Student: The target is a DUF1488 family protein from Paraburkholderia. Its binding site spans strands and the helices and loops around them, and the starting design is a two-helix minibinder of 73 residues.

Target: MQDAFDIADPRDDDRGGYLNFTIHDGTATIPGRISASAMRILMDATNYSPVEVFQANKMRIRSAAYKSRRQNPTLAMVMLGTVDFS

Starting binder: MSEEDRRRLRRFLELAIEDFLNKMAGLLRLAFDSEDPISPADLAEEVAFHTESFTIHVRNIARKMEEAERRSQ

Structure prediction before any mutation:
Amino acid sequence: MQDAFDIADPRDDDRGGYLNFTIHDGTATIPGRISASAMRILMDATNYSPVEVFQANKMRIRSAAYKSRRQNPTLAMVMLGTVDFS
Amino acid sequence: MSEEDRRRLRRFLELAIEDFLNKMAGLLRLAFDSEDPISPADLAEEVAFHTESFTIHVRNIARKMEEAERRSQ
């Protein structure tokens, strides 16, 4: 079996300006978030929504989420900030 | 709570603290040691973001500690 790690379901957060998403790690499903500042780092200069930015940067976000998840698998949520993309 | 539970939950808290401190150390480098430093506004936003993350993890661990205490009664 391949290493079953994927990200999906990007959703704007009504309150915080960050992007929520879902991490699938084998049979486990855990929440993820990307900070507003990190989203600005990922953003193209054109008319992209946060969801579009997520889709356009999916490989980069997946890599950061995977690294974070493997460094600390006991955390209930993966929170990706500017340090995770710099 | 059992000794096994105590050791496990202590380890969970240690990992949460370590994660938070690593994020803060990273932000210090991005704000002061980078050739293209993040802005003061972005620094404040990132600190708030990771503080919320830490709070979420500690609350989760506290809930697990309460459950473990109930099981030992």

How are the variants judged?

Tutor: Every structure and effect here comes from computational modelling rather than measurement. Each variant is built on the best design so far, the reference, and compared with it. Residues belong to the binder unless labelled as the target's.

Student: What does L15I+L27H do? Both are in helix 1, where Leu15 grazes target Asn72 and Leu27 rests against target Val83.

Tutor: Predicted binding is weaker, so the start remains the reference. Ile15 packs against target Asn72 and His27 still meets target Val83, while Asp19 and His57 gain hydrogen bonds to the target. Those gains don't explain the loss, though a polar histidine may suit valine less well than leucine does.

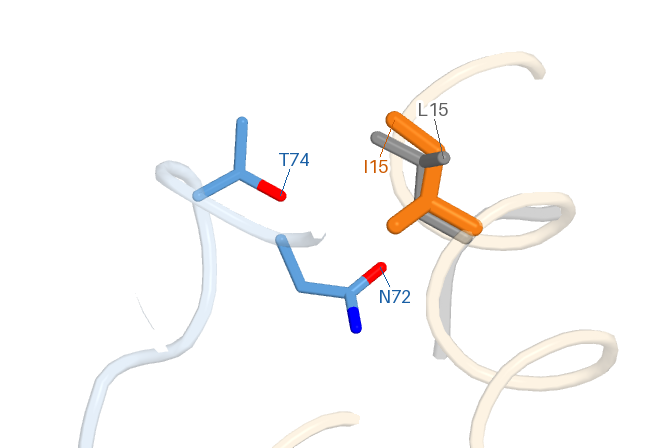
L15I beside target Asn72 and Thr74, with the old side chain gray, the new one orange and target residues blue. Only one of the repeated predictions is pictured each time, with dashes for its possible hydrogen bonds; the text follows the consensus of the predictions, so the two can differ.

Student: And L15V+S53F? Leu15 is just within reach of target Asn72, and Ser53, in helix 2, lies against target Met79.

Tutor: That ranks far lower. Val15 contacts target Asn72 and Phe53 meets target Met77 and Met79, but the binder shifts and Glu52 loses its salt bridge to target Arg33. Aromatic rings often suit methionine, yet this one may need more room than the original pose allows.

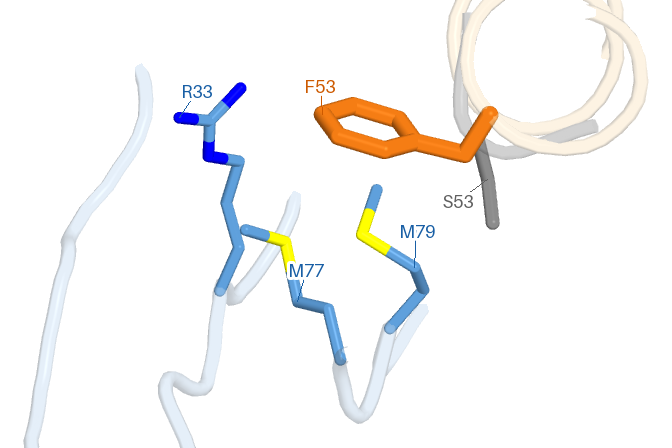
S53F with target Arg33, Met77 and Met79.

Student: What about L9Y+F12Y+S34A+H57N? Leu9 and the loop residue Ser34 have no stable target contact, Phe12 touches target Thr74, and His57 touches target Leu75.

Tutor: The modelled interaction gets stronger, and this becomes the reference. Tyr12 and Asn57 keep the old contacts, and Asn57 adds a hydrogen bond to the backbone of target Ala76. Tyr9 and Ala34 stay off the target. An amide pairing with exposed loop backbone is a plausible benefit, but no swap is tested alone.

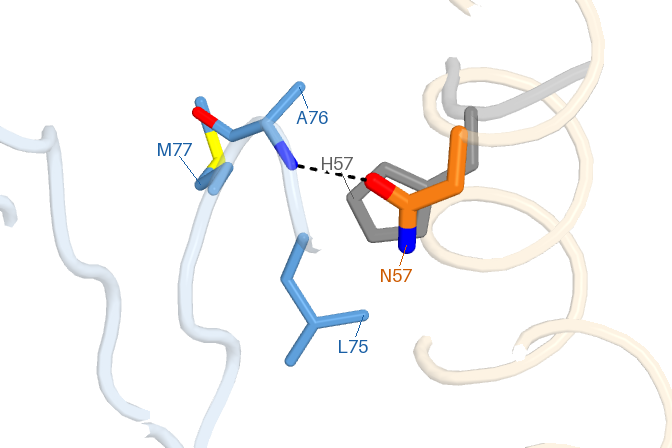
H57N with target Leu75, Ala76 and Met77.

Student: In this reference, Leu15 packs against target Asn72. Glu45, in helix 2, hydrogen-bonds to target Ser37 and forms a salt bridge with target Arg40. How does L15D+E45Y fare?

Tutor: It is predicted to impair binding greatly and is dropped. Asp15 hardly reaches target Asn72, and Tyr45 has no lasting partner. Asp19 gains a hydrogen bond to target Asn72, which apparently cannot make up for losing both packing and a charge pair.

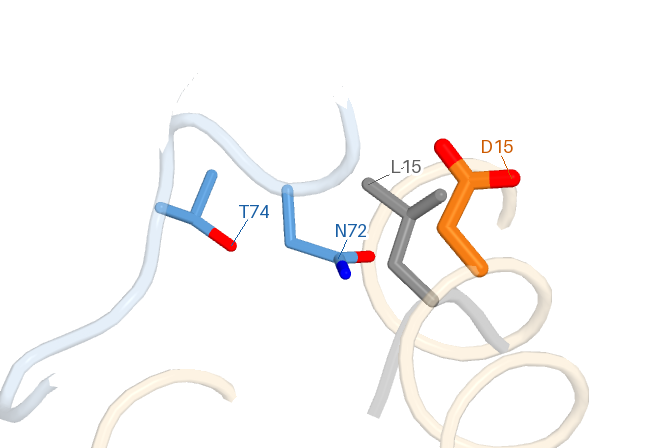
L15D with target Asn72 and Thr74.

Student: E18R+E69A changes a glutamate in each helix, neither in steady contact with the target. What happens?

Tutor: The variant ranks higher, and both swaps carry forward. Neither Arg18 nor Ala69 engages the target, so contacts don't explain it. The binder's more positive charge or a change in helix stability might contribute.

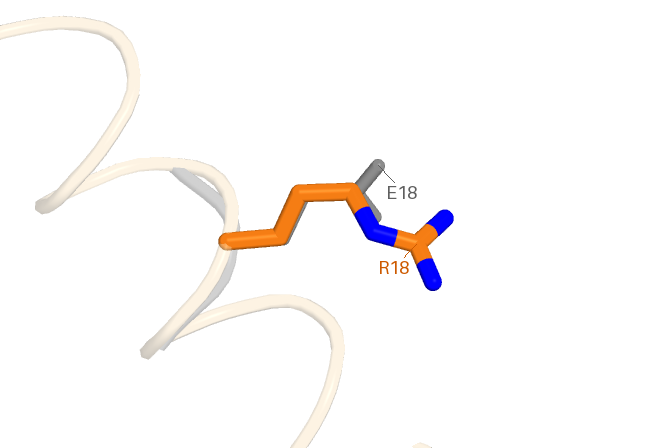
E18R, with no target residue near enough to be drawn.

Student: Consider K23Y+L30H+S53L+N60F. Lys23 forms a salt bridge with target Asp84, and Leu30 nestles against target Thr82, Val83 and Ser86. Ser53 touches target Met79, and Asn60 touches target Ala76.

Tutor: This is expected to be a much weaker binder, so the reference stays. Tyr23 meets target Val83 and hydrogen-bonds to target Asp84. His30 hydrogen-bonds to target Thr82 but leaves target Val83, while Leu53 and Phe60 keep the old partners. Despite new contacts elsewhere, Glu46 loses a hydrogen bond to target Thr82 and Asn57 loses its packing against target Leu75. The added hydrogen bonds may be poor replacements for a salt bridge and snug nonpolar packing.

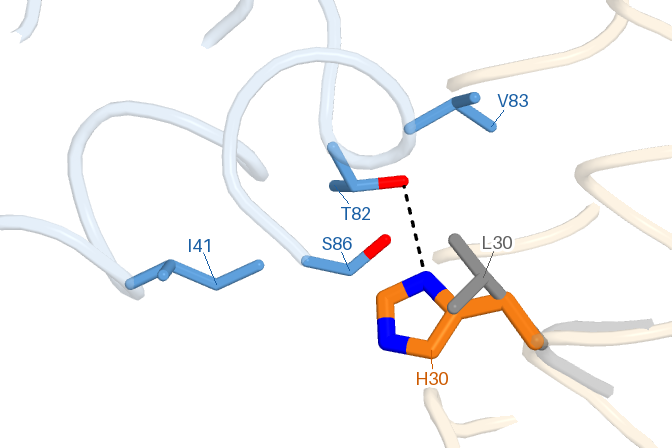
L30H with target Ile41, Thr82, Val83 and Ser86.

Student: L30S+D42Y+S53M+I56Y revisits Leu30 and Ser53. It also replaces Asp42, which touches target Ser37 and pairs with target Arg40, and Ile56, which lies against target Met77. What is the result?

Tutor: Predicted binding is far weaker, and nothing is kept. Ser30 only brushes target Val83, and Tyr42 trades the salt bridge for packing and a hydrogen bond. Met53 now also reaches target Arg33, and Tyr56 adds target Ala76. Glu52 loses its salt bridge to target Arg33, perhaps crowded by Met53, and Phe49 parts from target Gly81. Lost charge pairs and thinner packing at position 30 could both matter.

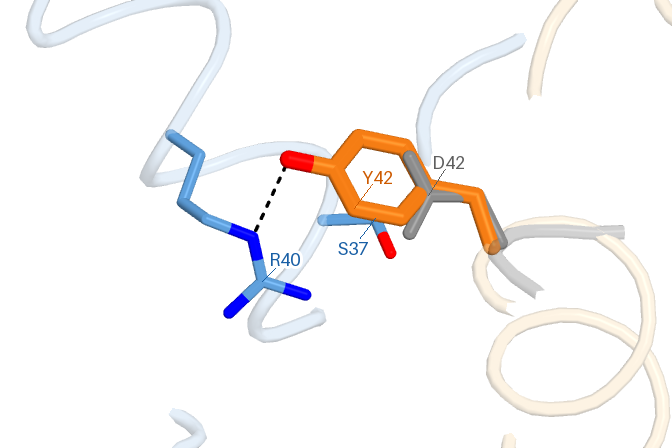
D42Y with target Ser37 and Arg40.

Student: How about D42E+E45R+F49I+S53D? Asp42 and Glu45 both engage target Ser37 and Arg40, and Ser53 meets target Met79. Phe49 lies across the target's Arg33, Ile34, Ser35, Met79, Leu80 and Gly81.

Tutor: The modelled interaction gets much weaker, leaving the reference in place. Glu42 holds target Ser37 without the salt bridge, and Arg45 puts a positive charge beside target Arg40. Ile49 retains only target Met79, while Asp53 sits against target Met77 and Met79. Repulsion, loss of the broad ring and an acid among nonpolar side chains are all plausible costs.

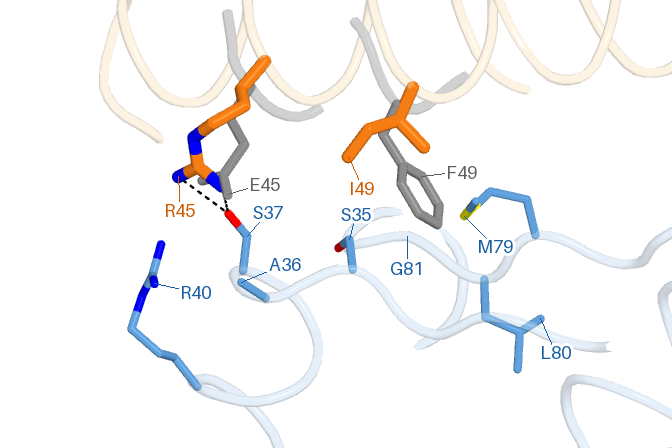
F49I and E45R with target Ser35, Ser37, Arg40, Met79, Leu80 and Gly81.

Student: What of D19G+L28E? Asp19 and Leu28 are in helix 1, without persistent target contacts.

Tutor: The pair is predicted to improve binding and gives a new reference. Gly19 and Glu28 make no stable contacts either, so the interface offers no explanation. Glycine usually destabilizes a helix, which makes this a poor basis for a general rule.

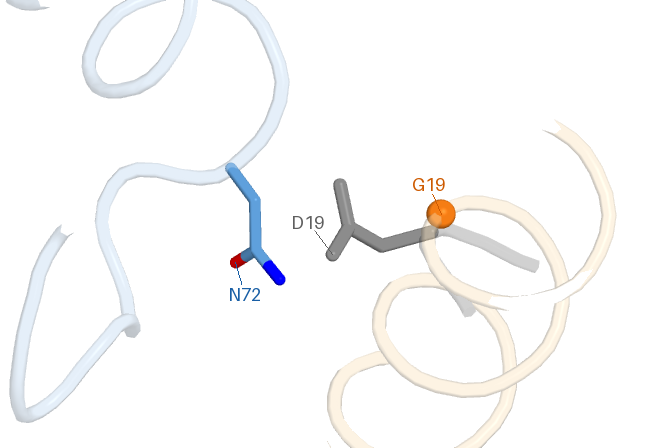
D19G with target Asn72.

Student: And Y12E+L15R, where Tyr12 rests on target Thr74 and Leu15 on target Asn72?

Tutor: It ranks lower and is set aside. Glu12 and Arg15 keep those partners, but Asn57 no longer packs against target Leu75. Charged side chains may cover this target loop less well than tyrosine and leucine.

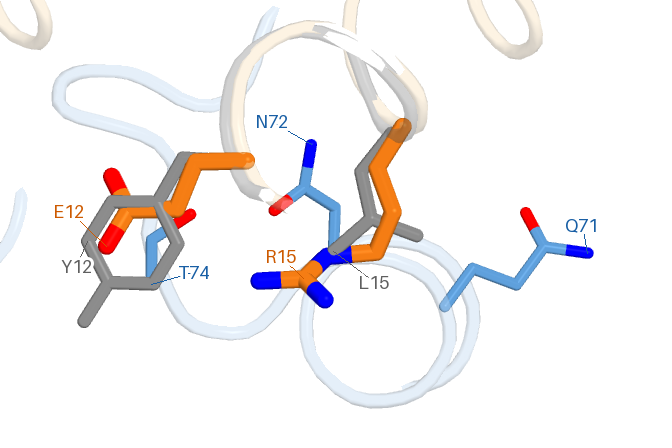
L15R and Y12E with target Gln71, Asn72 and Thr74.

Student: Take Y12K+L30M+H50R+S53W. Tyr12 touches target Thr74, Leu30 covers the patch around target Val83, and Ser53 meets target Met79. His50 only skims target Met79, Gly81, Val83 and Asp84.

Tutor: Predicted binding is much weaker, and the reference holds. The variant has no reliable placement on the target, so new contacts can't be assigned. Tryptophan at position 53 may crowd the interface, but any of the swaps could contribute.

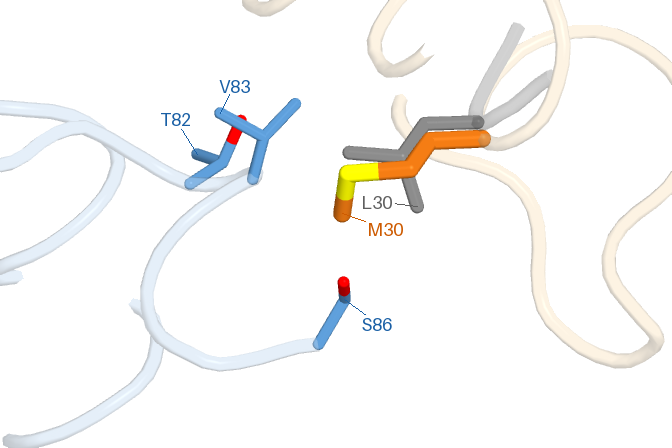
L30M with target Thr82, Val83 and Ser86.

Student: What does K23M+E52T do? Lys23 pairs with target Asp84, and Glu52 with target Arg33.

Tutor: The modelled interaction gets weaker, so neither swap is kept. Met23 packs against target Val83 and Thr52 against target Met79, while Phe49 loses touch with target Gly81. The new packing probably doesn't repay the lost salt bridges.

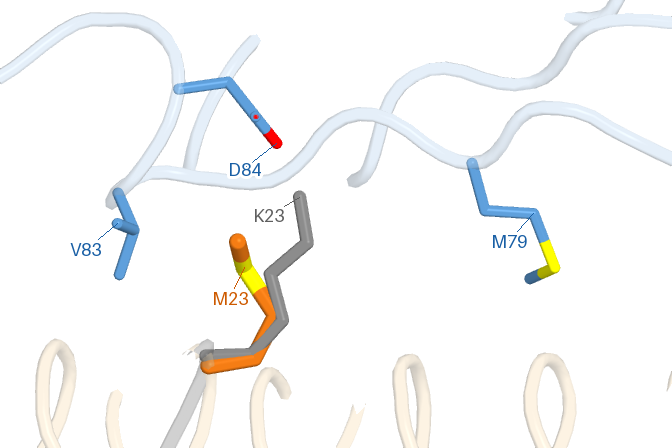
K23M with target Met79, Val83 and Asp84.

Student: And D42E+E45S+E46Q+N57D? Asp42 and Glu45 bond to target Ser37 and Arg40. Glu46 hydrogen-bonds to target Ser35 and to both side chain and backbone of target Thr82. Asn57 holds target Leu75 and Ala76.

Tutor: This ranks far lower and is discarded. Its bound position is too uncertain to read contacts from. The swaps thin out the acidic cluster near target Arg40, and aspartate lacks asparagine's hydrogen-bond donor, so either change might hurt.

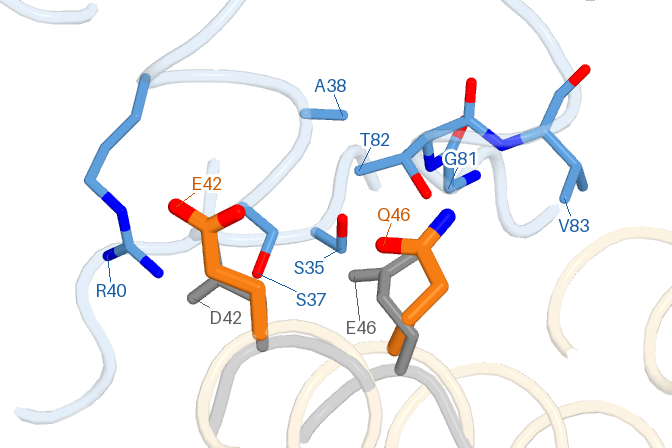
E46Q and D42E, overlaid on the reference pose, with target Ser35, Ser37, Arg40 and Thr82.

Student: How does L15A+A16M+E45Q+N57M compare? Leu15 contacts target Asn72, which Ala16 just grazes. Glu45 bonds to target Ser37 and Arg40, and Asn57 to the backbone of target Ala76, beside target Leu75.

Tutor: It is expected to be a far weaker binder, and the reference is unchanged. The Ala15 backbone hydrogen-bonds to target Asn72, Met16 reaches target Leu75, and Lys23 bonds to the backbone of target Met79. Gln45 hydrogen-bonds to both old partners but has no charge. Met57 packs against target Leu75 and Met77 without the backbone bond, and Phe49 and Asn60 lose some packing. The salt bridge and the Asn57 bond may be worth more than the additions.

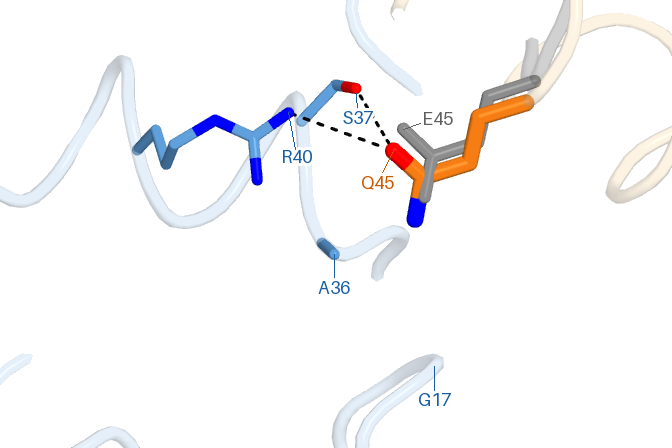
E45Q with target Gly17, Ala36, Ser37 and Arg40.

Student: What about L15R+E45D? Again Leu15 starts on target Asn72, and Glu45 on target Ser37 and Arg40.

Tutor: The pair is predicted to impair binding and isn't adopted. Arg15 still meets target Asn72, but Asp45 makes no steady contact. Aspartate keeps the charge yet is one carbon shorter, so reach probably matters, though Arg15 may share the blame.

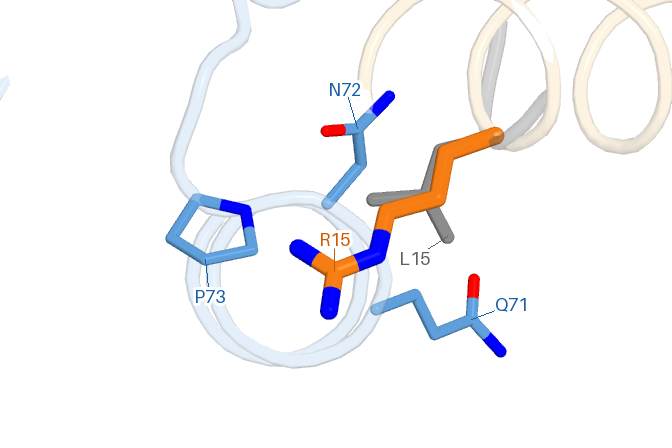
L15R with target Gln71, Asn72 and Pro73.

Student: And Y12F+L15F, with Tyr12 against target Thr74 and Leu15 against target Asn72?

Tutor: Predicted binding is weaker, so the reference stands. Phe12 keeps its contact, whereas Phe15 scarcely reaches target Asn72. The rigid ring may fit less well than leucine, or the lost hydroxyl at position 12 may matter.

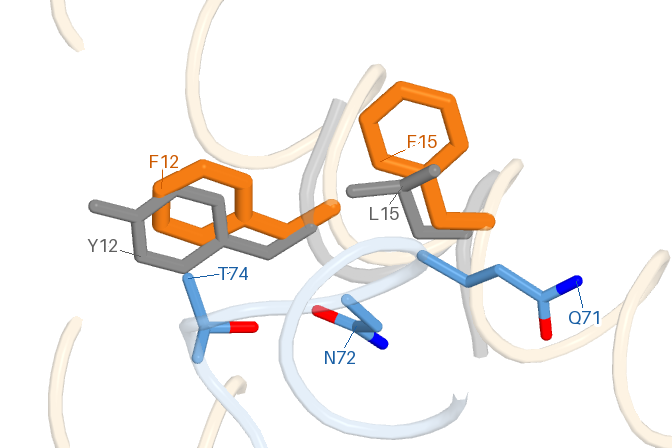
L15F and Y12F with target Gln71, Asn72 and Thr74.

Student: What happens with L27P+E45F? Leu27 lies against target Val83, and Glu45 engages target Ser37 and Arg40.

Tutor: The variant ranks far lower and is not kept. No dependable pose emerges. Proline may distort helix 1, and phenylalanine cannot form a salt bridge with target Arg40, but their effects can't be separated.

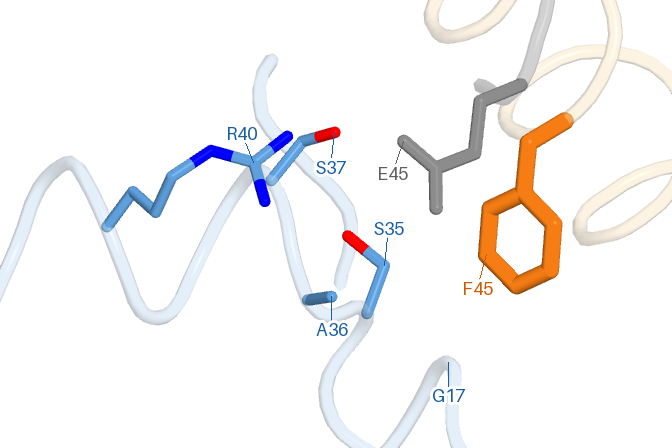
E45F with target Gly17, Ser35, Ala36, Ser37 and Arg40.

Student: Which design comes out best overall?

Tutor: The one combining L9Y+F12Y+S34A+H57N, E18R+E69A and D19G+L28E. Its predicted binding is far stronger than the start's, and its interface is modelled with confidence. Among the changed residues, only Tyr12 and Asn57 steadily touch the target.

Final binder: MSEEDRRRYRRYLELAIRGFLNKMAGLERLAFDAEDPISPADLAEEVAFHTESFTINVRNIARKMEEAARRSQ

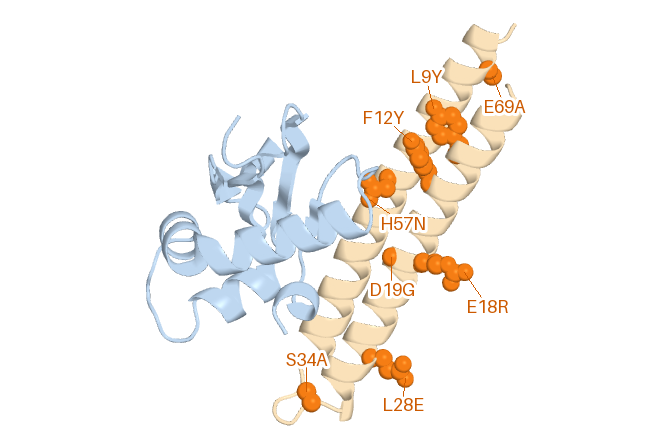
The final complex, with the target pale blue, the binder pale orange and side chains that differ from the start as orange spheres.

Student: So what does this target want from a binder?

Tutor: The predictions favor a helix 2 with aromatic Phe49 across the target's strands and acids on either side: Asp42 and the longer Glu45 for target Ser37 and Arg40, Glu46 for target Ser35 and Thr82, and Glu52 for target Arg33. They also favor small, neutral Ser53 against target Met79 and the Asn57 amide at the backbone of target Ala76.

On helix 1, they favor Lys23 opposite target Asp84, nonpolar Leu27 and Leu30 around target Val83, and Tyr12 and Leu15 along the target's loop. Because the swaps always come in groups, each preference is an inference. The predictions argue against bulk or charge at position 53, shortening, neutralizing or reversing the charge of Glu45, proline within a helix, and giving up salt bridges for extra packing.